Designing a minibinder for an Oscillibacter B30.2/SPRY domain

The starting design is a 73-residue minibinder that lays five beta strands against its target, a B30.2/SPRY domain-containing protein from Oscillibacter. All structures and binding effects here are computed, so experiments might show something different.

Starting design: GIRTKKVGNRIVYQVETKKGSVFAPVYEDDDYDDDDYRYALVVVAKKNTDEVEAFTVKLSELEKFLKKVEKEN

Target, possibly one domain of the full protein: MGECILAGHPQGGKIGDGTYTGDGQATRTISLGVTPKWVLVFDTKGRTAQYIYTSSGYRPNAYYGGLAITGSPSTAVSIVDGGFAVAYVDDTYGDDICTNYSGQAYNYIYGT

A model of the two together, with the target as the first chain:
């Protein structure tokens, strides 16, 4: 496998980004070819969560993204070897997890 | 300085600081809801460590928050 030897290496990690379309599976891995230290997922509106207004104020009730950090998954996103995992859960009594909703586009940024 | 980066069909604010990089998706409100009731998740990826910090910031205060983070570095 050929690679030029680079004099002087950049310091710090690399930042990557991409997109995917949800396929509706309950859980799914998005492959990056590298294990990220963190990943931030958000939908086409830039949302990580959908908020609803209640008599007690705003609270999230559906998750369209989130920040996962090594060892610290979010509600809807977790780090796995070679990428990150996303989910679709329609919970009648709990919050919906919508990072893999069928047909929905998602954006992500990650660092290594 | 504060930059923008296109990711898919969205823009992400990116702020490079001496302590690390800050990322925040840009929300564009094109529906009936008031932006002041929505929140952005802001990620601070610290340089030279594996540490990442996250902040939930009201959308109406996002640019002010990003400018404060840039200034404090």
């Amino acid at each position: 496998m050929g690679e030029c030897i680079l004099a002087g290496h950049p310091q710090g990690g690399k930042i990557g980004d991409g997109t995917y379309t949800g396929d509706g599976q309950a859980t799914r891995t998005i492959s990056l070819g590298v294990t990220p230290k963190w990943v931030l997922v958000f939908d086409t509106k830039g949302r990580t969560a959908q908020y609803i207004y209640t008599s007690s104020g705003y609270r999230p009730n559906a998750y369209y993204g989130g920040l996962a950090i090594t060892g610290s998954p979010s509600t809807a996103v977790s780090i796995v070897d070679g990428g990150f995992a996303v989910a679709y859960v329609d919970d009648t009594y709990g919050d919906d997890i919508c990072t893999n909703y069928s047909g929905q586009a998602y954006n992500y940024i990650y660092g290594t | 300085g504060i930059r923008t980066k296109k990711v898919g069909n969205r823009i992400v604010y990116q702020v490079e600081t001496k302590k690390g990089s800050v990322f925040a998706p840009v929300y564009e409100d094109d529906d009936y809801d008031d932006d002041d009731y929505r929140y952005a998740l802001v990620v601070v990826a610290k340089k030279n460590t594996d540490e990442v910090e996250a902040f939930t910031v009201k959308l109406s205060e996002l640019e002010k928050f990003l400018k404060k983070v840039e200034k404090e570095n």

Target residues are always marked as such; all other residues, and all mutations, belong to the binder. V7 and V12 rest against target F42 and I109, while F23, P25, L41 and V43 cover a neighboring hydrophobic surface that includes target W38, L40 and L67. K5 forms a salt bridge with target D17, and D50 forms one with target K37. Each variant is made from and compared with the working design, the best so far, which is initially the starting design.

1. What does V43W+A45L do? V43 touches target W38, L40 and L67, and A45 touches target W38. Prediction: The variant comes out level, and the working design stays. The binder shifts, with W43 meeting target L40, T48 and L67, and L45 meeting target W38. V7 gains a contact, but F23, Y37 and Y39 give some up, so the added bulk seems only to rearrange the interface.

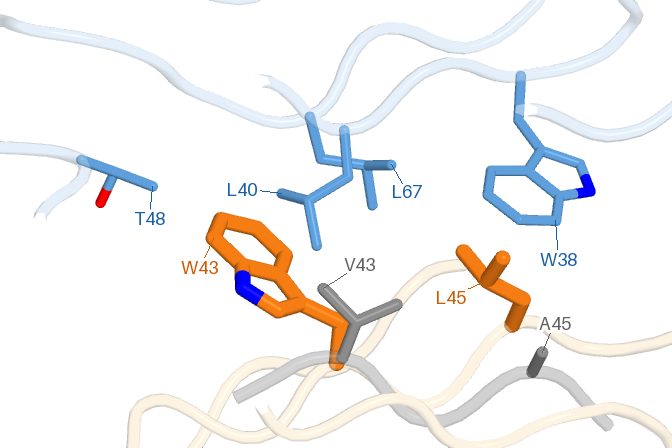
V43W+A45L near target W38, L40, T48 and L67, with old side chains gray, new ones orange and target residues blue. Only one of the repeated predictions is pictured each time, with dashes for its possible hydrogen bonds; the discussion ignores those that don't recur across predictions.

2. How does V44K fare, at a strand position with no lasting target contact? Prediction: It is predicted to diminish binding and is dropped. The binder can no longer be placed reliably on the target. Side chains alternate sides along a strand, and V43 and A45 face the target, so the lysine may push a charge into the binder's own core.

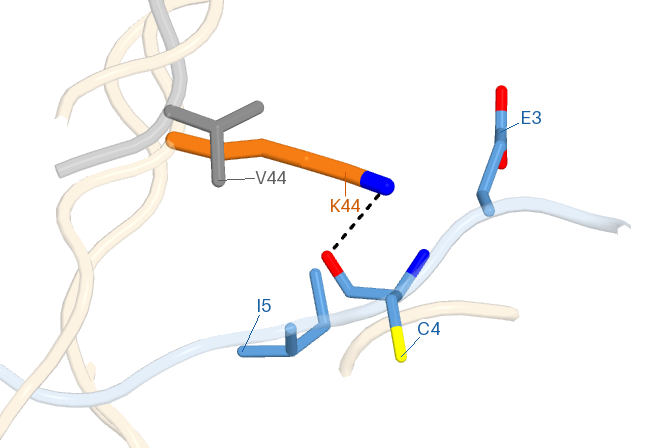
V44K, shown with target E3, C4 and I5.

3. Y39 leans on target Y51. What happens when Y39G removes its side chain? Prediction: Modelled binding is about the same, and the mutation is not kept. G39 has no stable contact, and in the shifted pose L41 loses target G66 and L67 while R10 gains a hydrogen bond to the backbone of target K45. The tyrosine's contact appears dispensable.

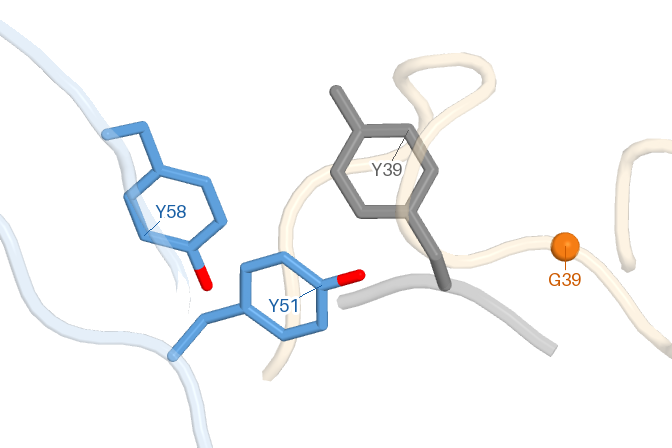
Y39G, shown with target Y51 and Y58.

4. What follows from V7I+A54T? V7 sits against target D17, F42 and I109, while A54 only grazes target L67. Prediction: The pair comes out behind and is discarded. No dependable bound arrangement emerges, so contacts cannot explain the loss. Both side chains grow, and either might crowd its surroundings.

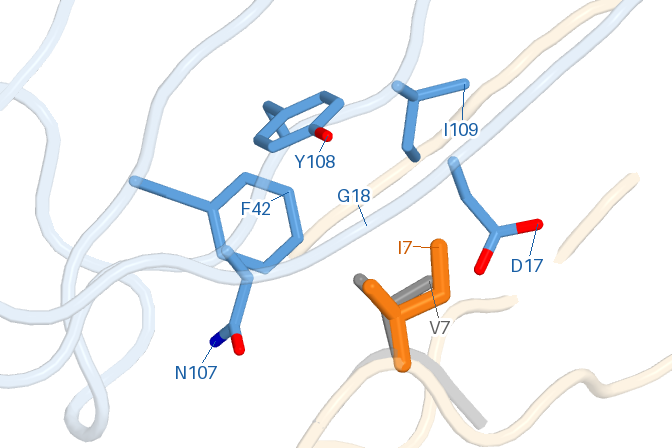
V7I among target D17, F42, N107 and I109.

5. N9 touches target T44, and D50 pairs with target K37. How do these loop positions respond to N9D+D50L? Prediction: The mutations are predicted to diminish binding and are left behind. The binder's placement becomes uncertain. Leucine cannot form the salt bridge, a plausible cause, though this variant cannot separate the two changes.

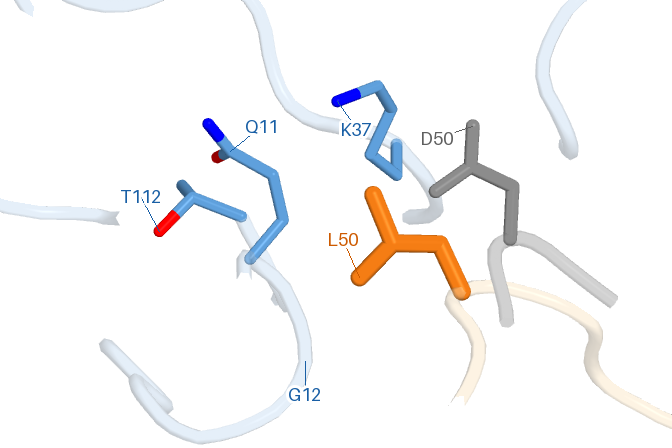
D50L near target Q11, G12 and K37.

6. What is the effect of R10N+V12F? R10 lies along target F42, T44 and K45 and hydrogen-bonds to the backbone of target T44; V12 touches target F42 and I109. Prediction: This variant falls behind and is not kept. It has no well-defined position on the target. The shorter reach of asparagine, the bulk of phenylalanine or both could be responsible.

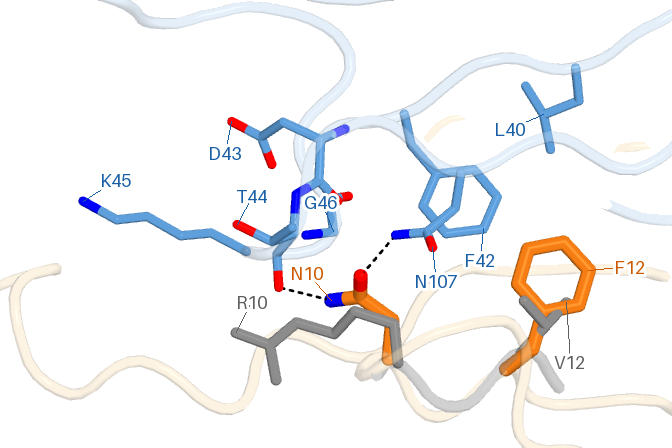
R10N+V12F beside target F42, T44, K45 and G46.

7. V7 meets target D17, F42 and I109, and L41 meets target L40, T48, G66 and L67. Where does V7T+L41M land? Prediction: It comes out behind, leaving the working design unchanged. The bound geometry is again unresolved. Threonine brings a hydroxyl to a largely nonpolar patch, and methionine is more flexible than leucine; either might loosen the fit.

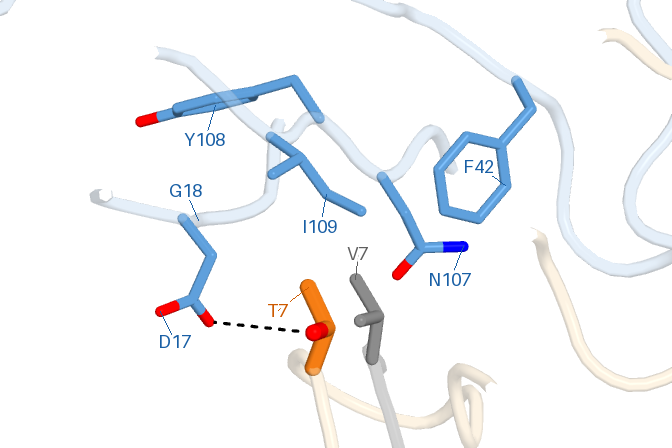
V7T among target D17, F42, N107 and I109.

8. What does P25F do in the third strand, where the proline touches target L40, F42 and G46? Prediction: It is predicted to boost binding greatly, and this variant becomes the working design. F25 nestles against target W38, L40 and I109. The binder shifts, forming hydrogen bonds from R10 and Q14 to the backbone of target G46 and G13, respectively, and between the T49 backbone and target K37. Some contacts go, including V12 with target F42. The large ring probably fills hydrophobic space that proline cannot.

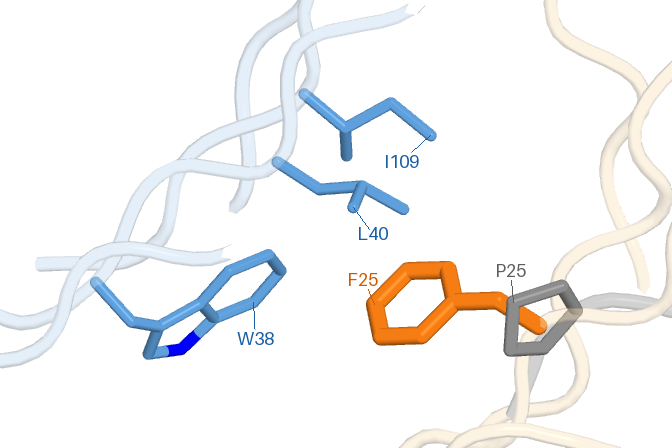
P25F with target W38, L40 and I109, the old binder overlaid on the new pose.

9. How does E16Q+V52W compare? E16 now touches target G12 and hydrogen-bonds to the backbone of target G13, while V52 contacts target K37, W38 and I69. Prediction: The variant comes out far behind and is dropped. No trustworthy pose remains. Tryptophan may be too large for the valine's site, although losing the charge at position 16 could also matter.

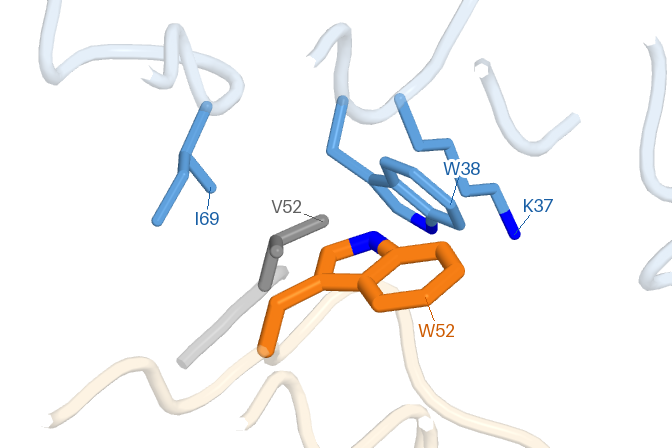
V52W beside target K37, W38 and I69.

10. V43 rests on target W38 and L67. What changes with V43F? Prediction: Computed binding holds roughly steady, so valine stays. F43 touches the same partners. As the pose adjusts, K5 gains packing against target I15 and D17, but F25 loses target W38, and R10 and Q14 lose their hydrogen bonds. As in variant 1, a larger residue here seems merely to trade contacts.

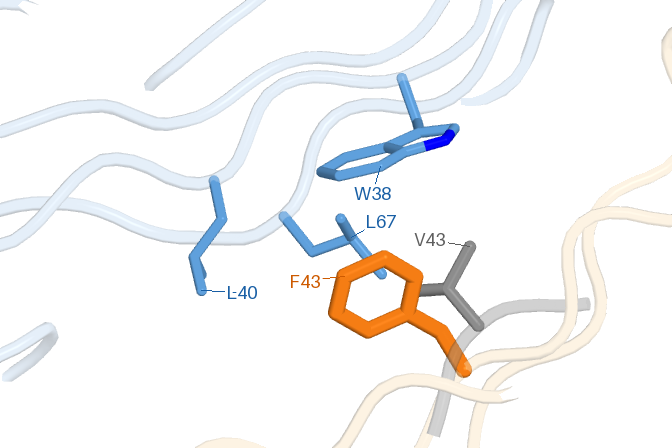
V43F beside target W38, L40 and L67.

11. What comes of Q14E+V52A? Q14 hydrogen-bonds to the backbone of target G13, and V52 touches target K37, W38 and I69. Prediction: The pair is predicted to diminish binding and is set aside. E14 loses the hydrogen bond and only brushes target I15, A52 retains just target I69, and L41 loses target L40. Alanine may be too small for its site, but either mutation could carry the cost.

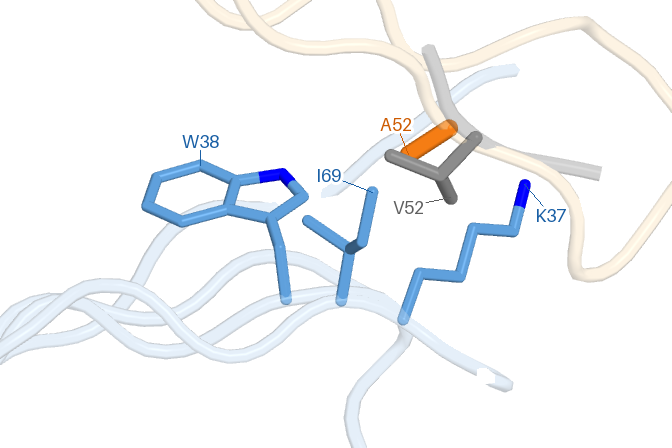
V52A beside target K37, W38 and I69.

12. R10 touches target F42 and hydrogen-bonds to the backbone of target G46, a residue Y27 also contacts. How does R10V+Y27Q fare? Prediction: It comes out ahead, and both mutations join P25F in the working design. V10 lies against target F42 and G46. Q27 keeps target G46 and hydrogen-bonds to the backbone of target K45, while V52 loses target K37. Compact valine may suit the aromatic surface as glutamine takes over the polar role, though neither can be credited separately.

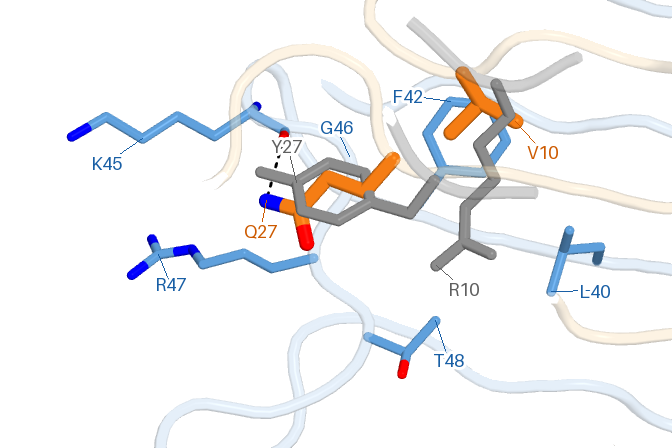
R10V+Y27Q near target F42, K45, G46 and R47.

13. What happens with F25V, which replaces the ring touching target W38, L40 and I109? Prediction: The mutation is predicted to diminish binding sharply, so F25 stays. V25 scarcely reaches target L40, V10 loses target G46, and E16 loses its hydrogen bond to target G13. Valine is hydrophobic and well suited to strands, which suggests that the gain from P25F owes more to the ring than to removing proline.

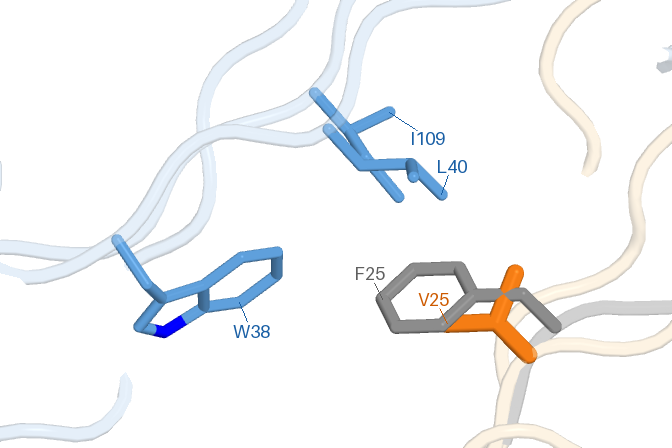
F25V facing target W38, L40 and I109.

14. What about E16H+F25I? E16 engages target G12 and G13, and F25 spans target W38, L40 and I109. Prediction: This variant lands far behind and is discarded. I25 reaches target W38 and L40 but misses target I109. H16 makes no lasting contact, and S21 loses its hydrogen bond to the backbone of target G13. The result fits a need for the ring, although E16H may share the blame.

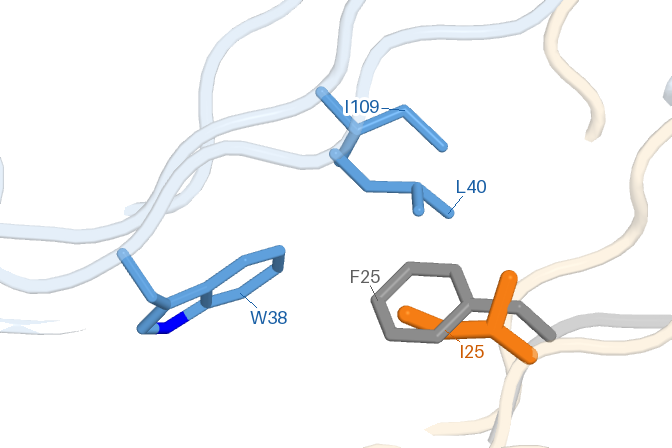
F25I facing target W38, L40 and I109.

15. G8 just skims target N107, and Y32 has no regular target partner. What does G8F+Y32K do in these loops? Prediction: It comes out far behind and is not adopted. F8 contacts target G18, T19, F42 and N107, yet V7, V10 and L41 lose target F42, G46 and L40, respectively. The ring may displace its neighbors, the turn may need glycine's flexibility, or Y32K may disturb the fold.

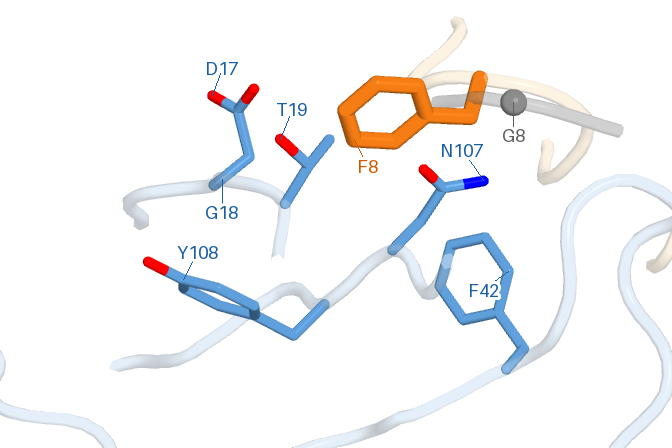
G8F among target G18, T19, F42 and N107.

16. How does Q14E+D33Y turn out? Q14 hydrogen-bonds to the backbone of target G13, whereas D33 makes no consistent contact. Prediction: The variant is about level, and the working design stands. Neither new residue holds onto the target, and E16 and S21 also lose their hydrogen bonds to target G13. Those bonds therefore seem to add little, pointing toward V52A in variant 11 and F25I in variant 14 as the likelier causes of those losses.

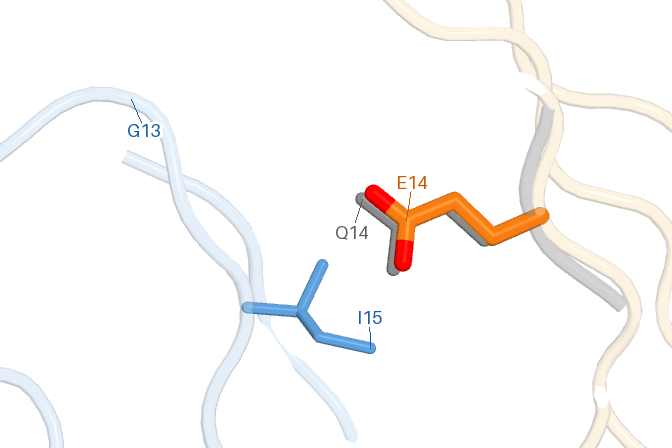
Q14E near target G13 and I15.

17. V52 contacts target W38 and I69, and A54 lightly brushes target L67 and I69. What results from V52L+A54G? Prediction: The pair is predicted to diminish binding and is dropped. L52 keeps target I69 but exchanges target W38 for target K37, and G54 only grazes target I69. L41 loses target L40, and T49 loses its hydrogen bond. Leucine may fit less neatly than valine, or glycine may weaken the strand.

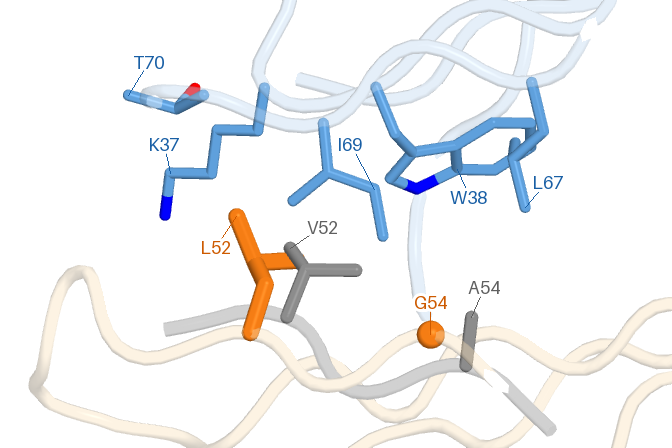
V52L+A54G beside target K37, W38, L67 and I69.

18. What does N73D do at the binder's C terminus, which has no persistent target contact? Prediction: Expected binding is essentially unchanged, and N73 stays. D73 finds no stable partner either, which probably explains why the added charge matters little.

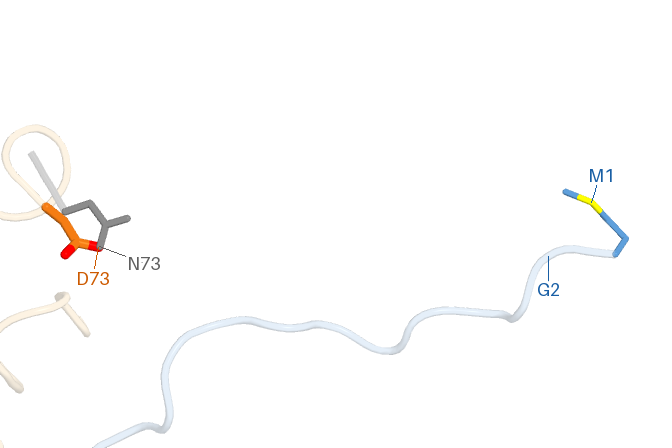
N73D, shown with target M1 and G2.

19. N9 now touches target K45. How does N9D fare on its own? Prediction: It comes out even and is not carried forward. D9 still touches target K45, with no salt bridge evident despite the opposite charges. This hints that D50L causes the loss in variant 5, although the pose has changed since then.

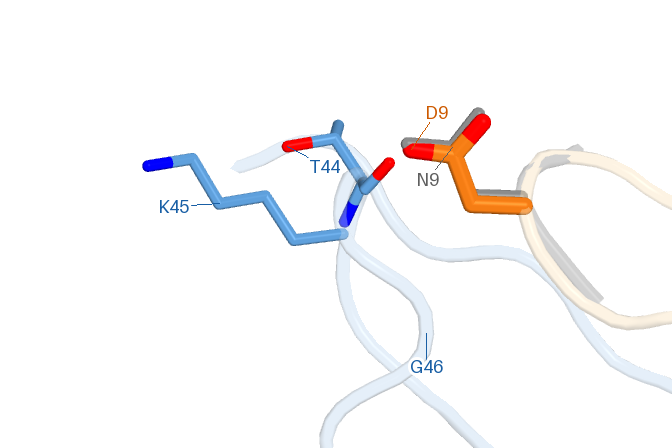
N9D near target T44, K45 and G46.

The best design overall is variant 12, carrying P25F+R10V+Y27Q. It comes out far ahead of the starting design in the prediction, and its interface is modelled with confidence.

Final design: GIRTKKVGNVIVYQVETKKGSVFAFVQEDDDYDDDDYRYALVVVAKKNTDEVEAFTVKLSELEKFLKKVEKEN

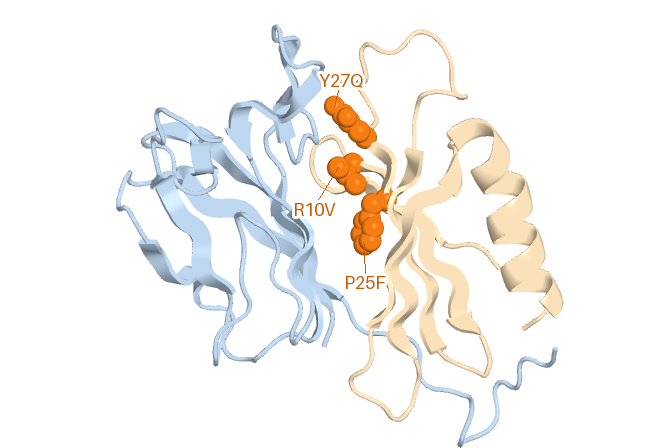
The final complex, with the target pale blue, the binder pale orange and side chains that differ from the start as orange spheres.

For this target, the predictions favor a sheet whose hydrophobic side chains closely match the surface in size. The clearest preference is for phenylalanine at position 25, spanning target W38, L40 and I109. Around it, F23, L41, V43 and V52 cover target I15, W38, L40, L67 and I69, while compact V7 and V10 meet target F42. The support for V10 comes jointly with Q27, which bonds to the backbone of target K45. Other polar contacts include K5 with target D17 and the T49 backbone with target K37; the bonds from Q14, E16 and S21 to target G13 appear less important.

The predictions argue against a smaller aliphatic residue at position 25 or lysine at 44, and show no benefit from extra bulk at 43. Paired mutations suggest, less firmly, keeping valine at 7 and 52 and avoiding a bulky replacement for G8.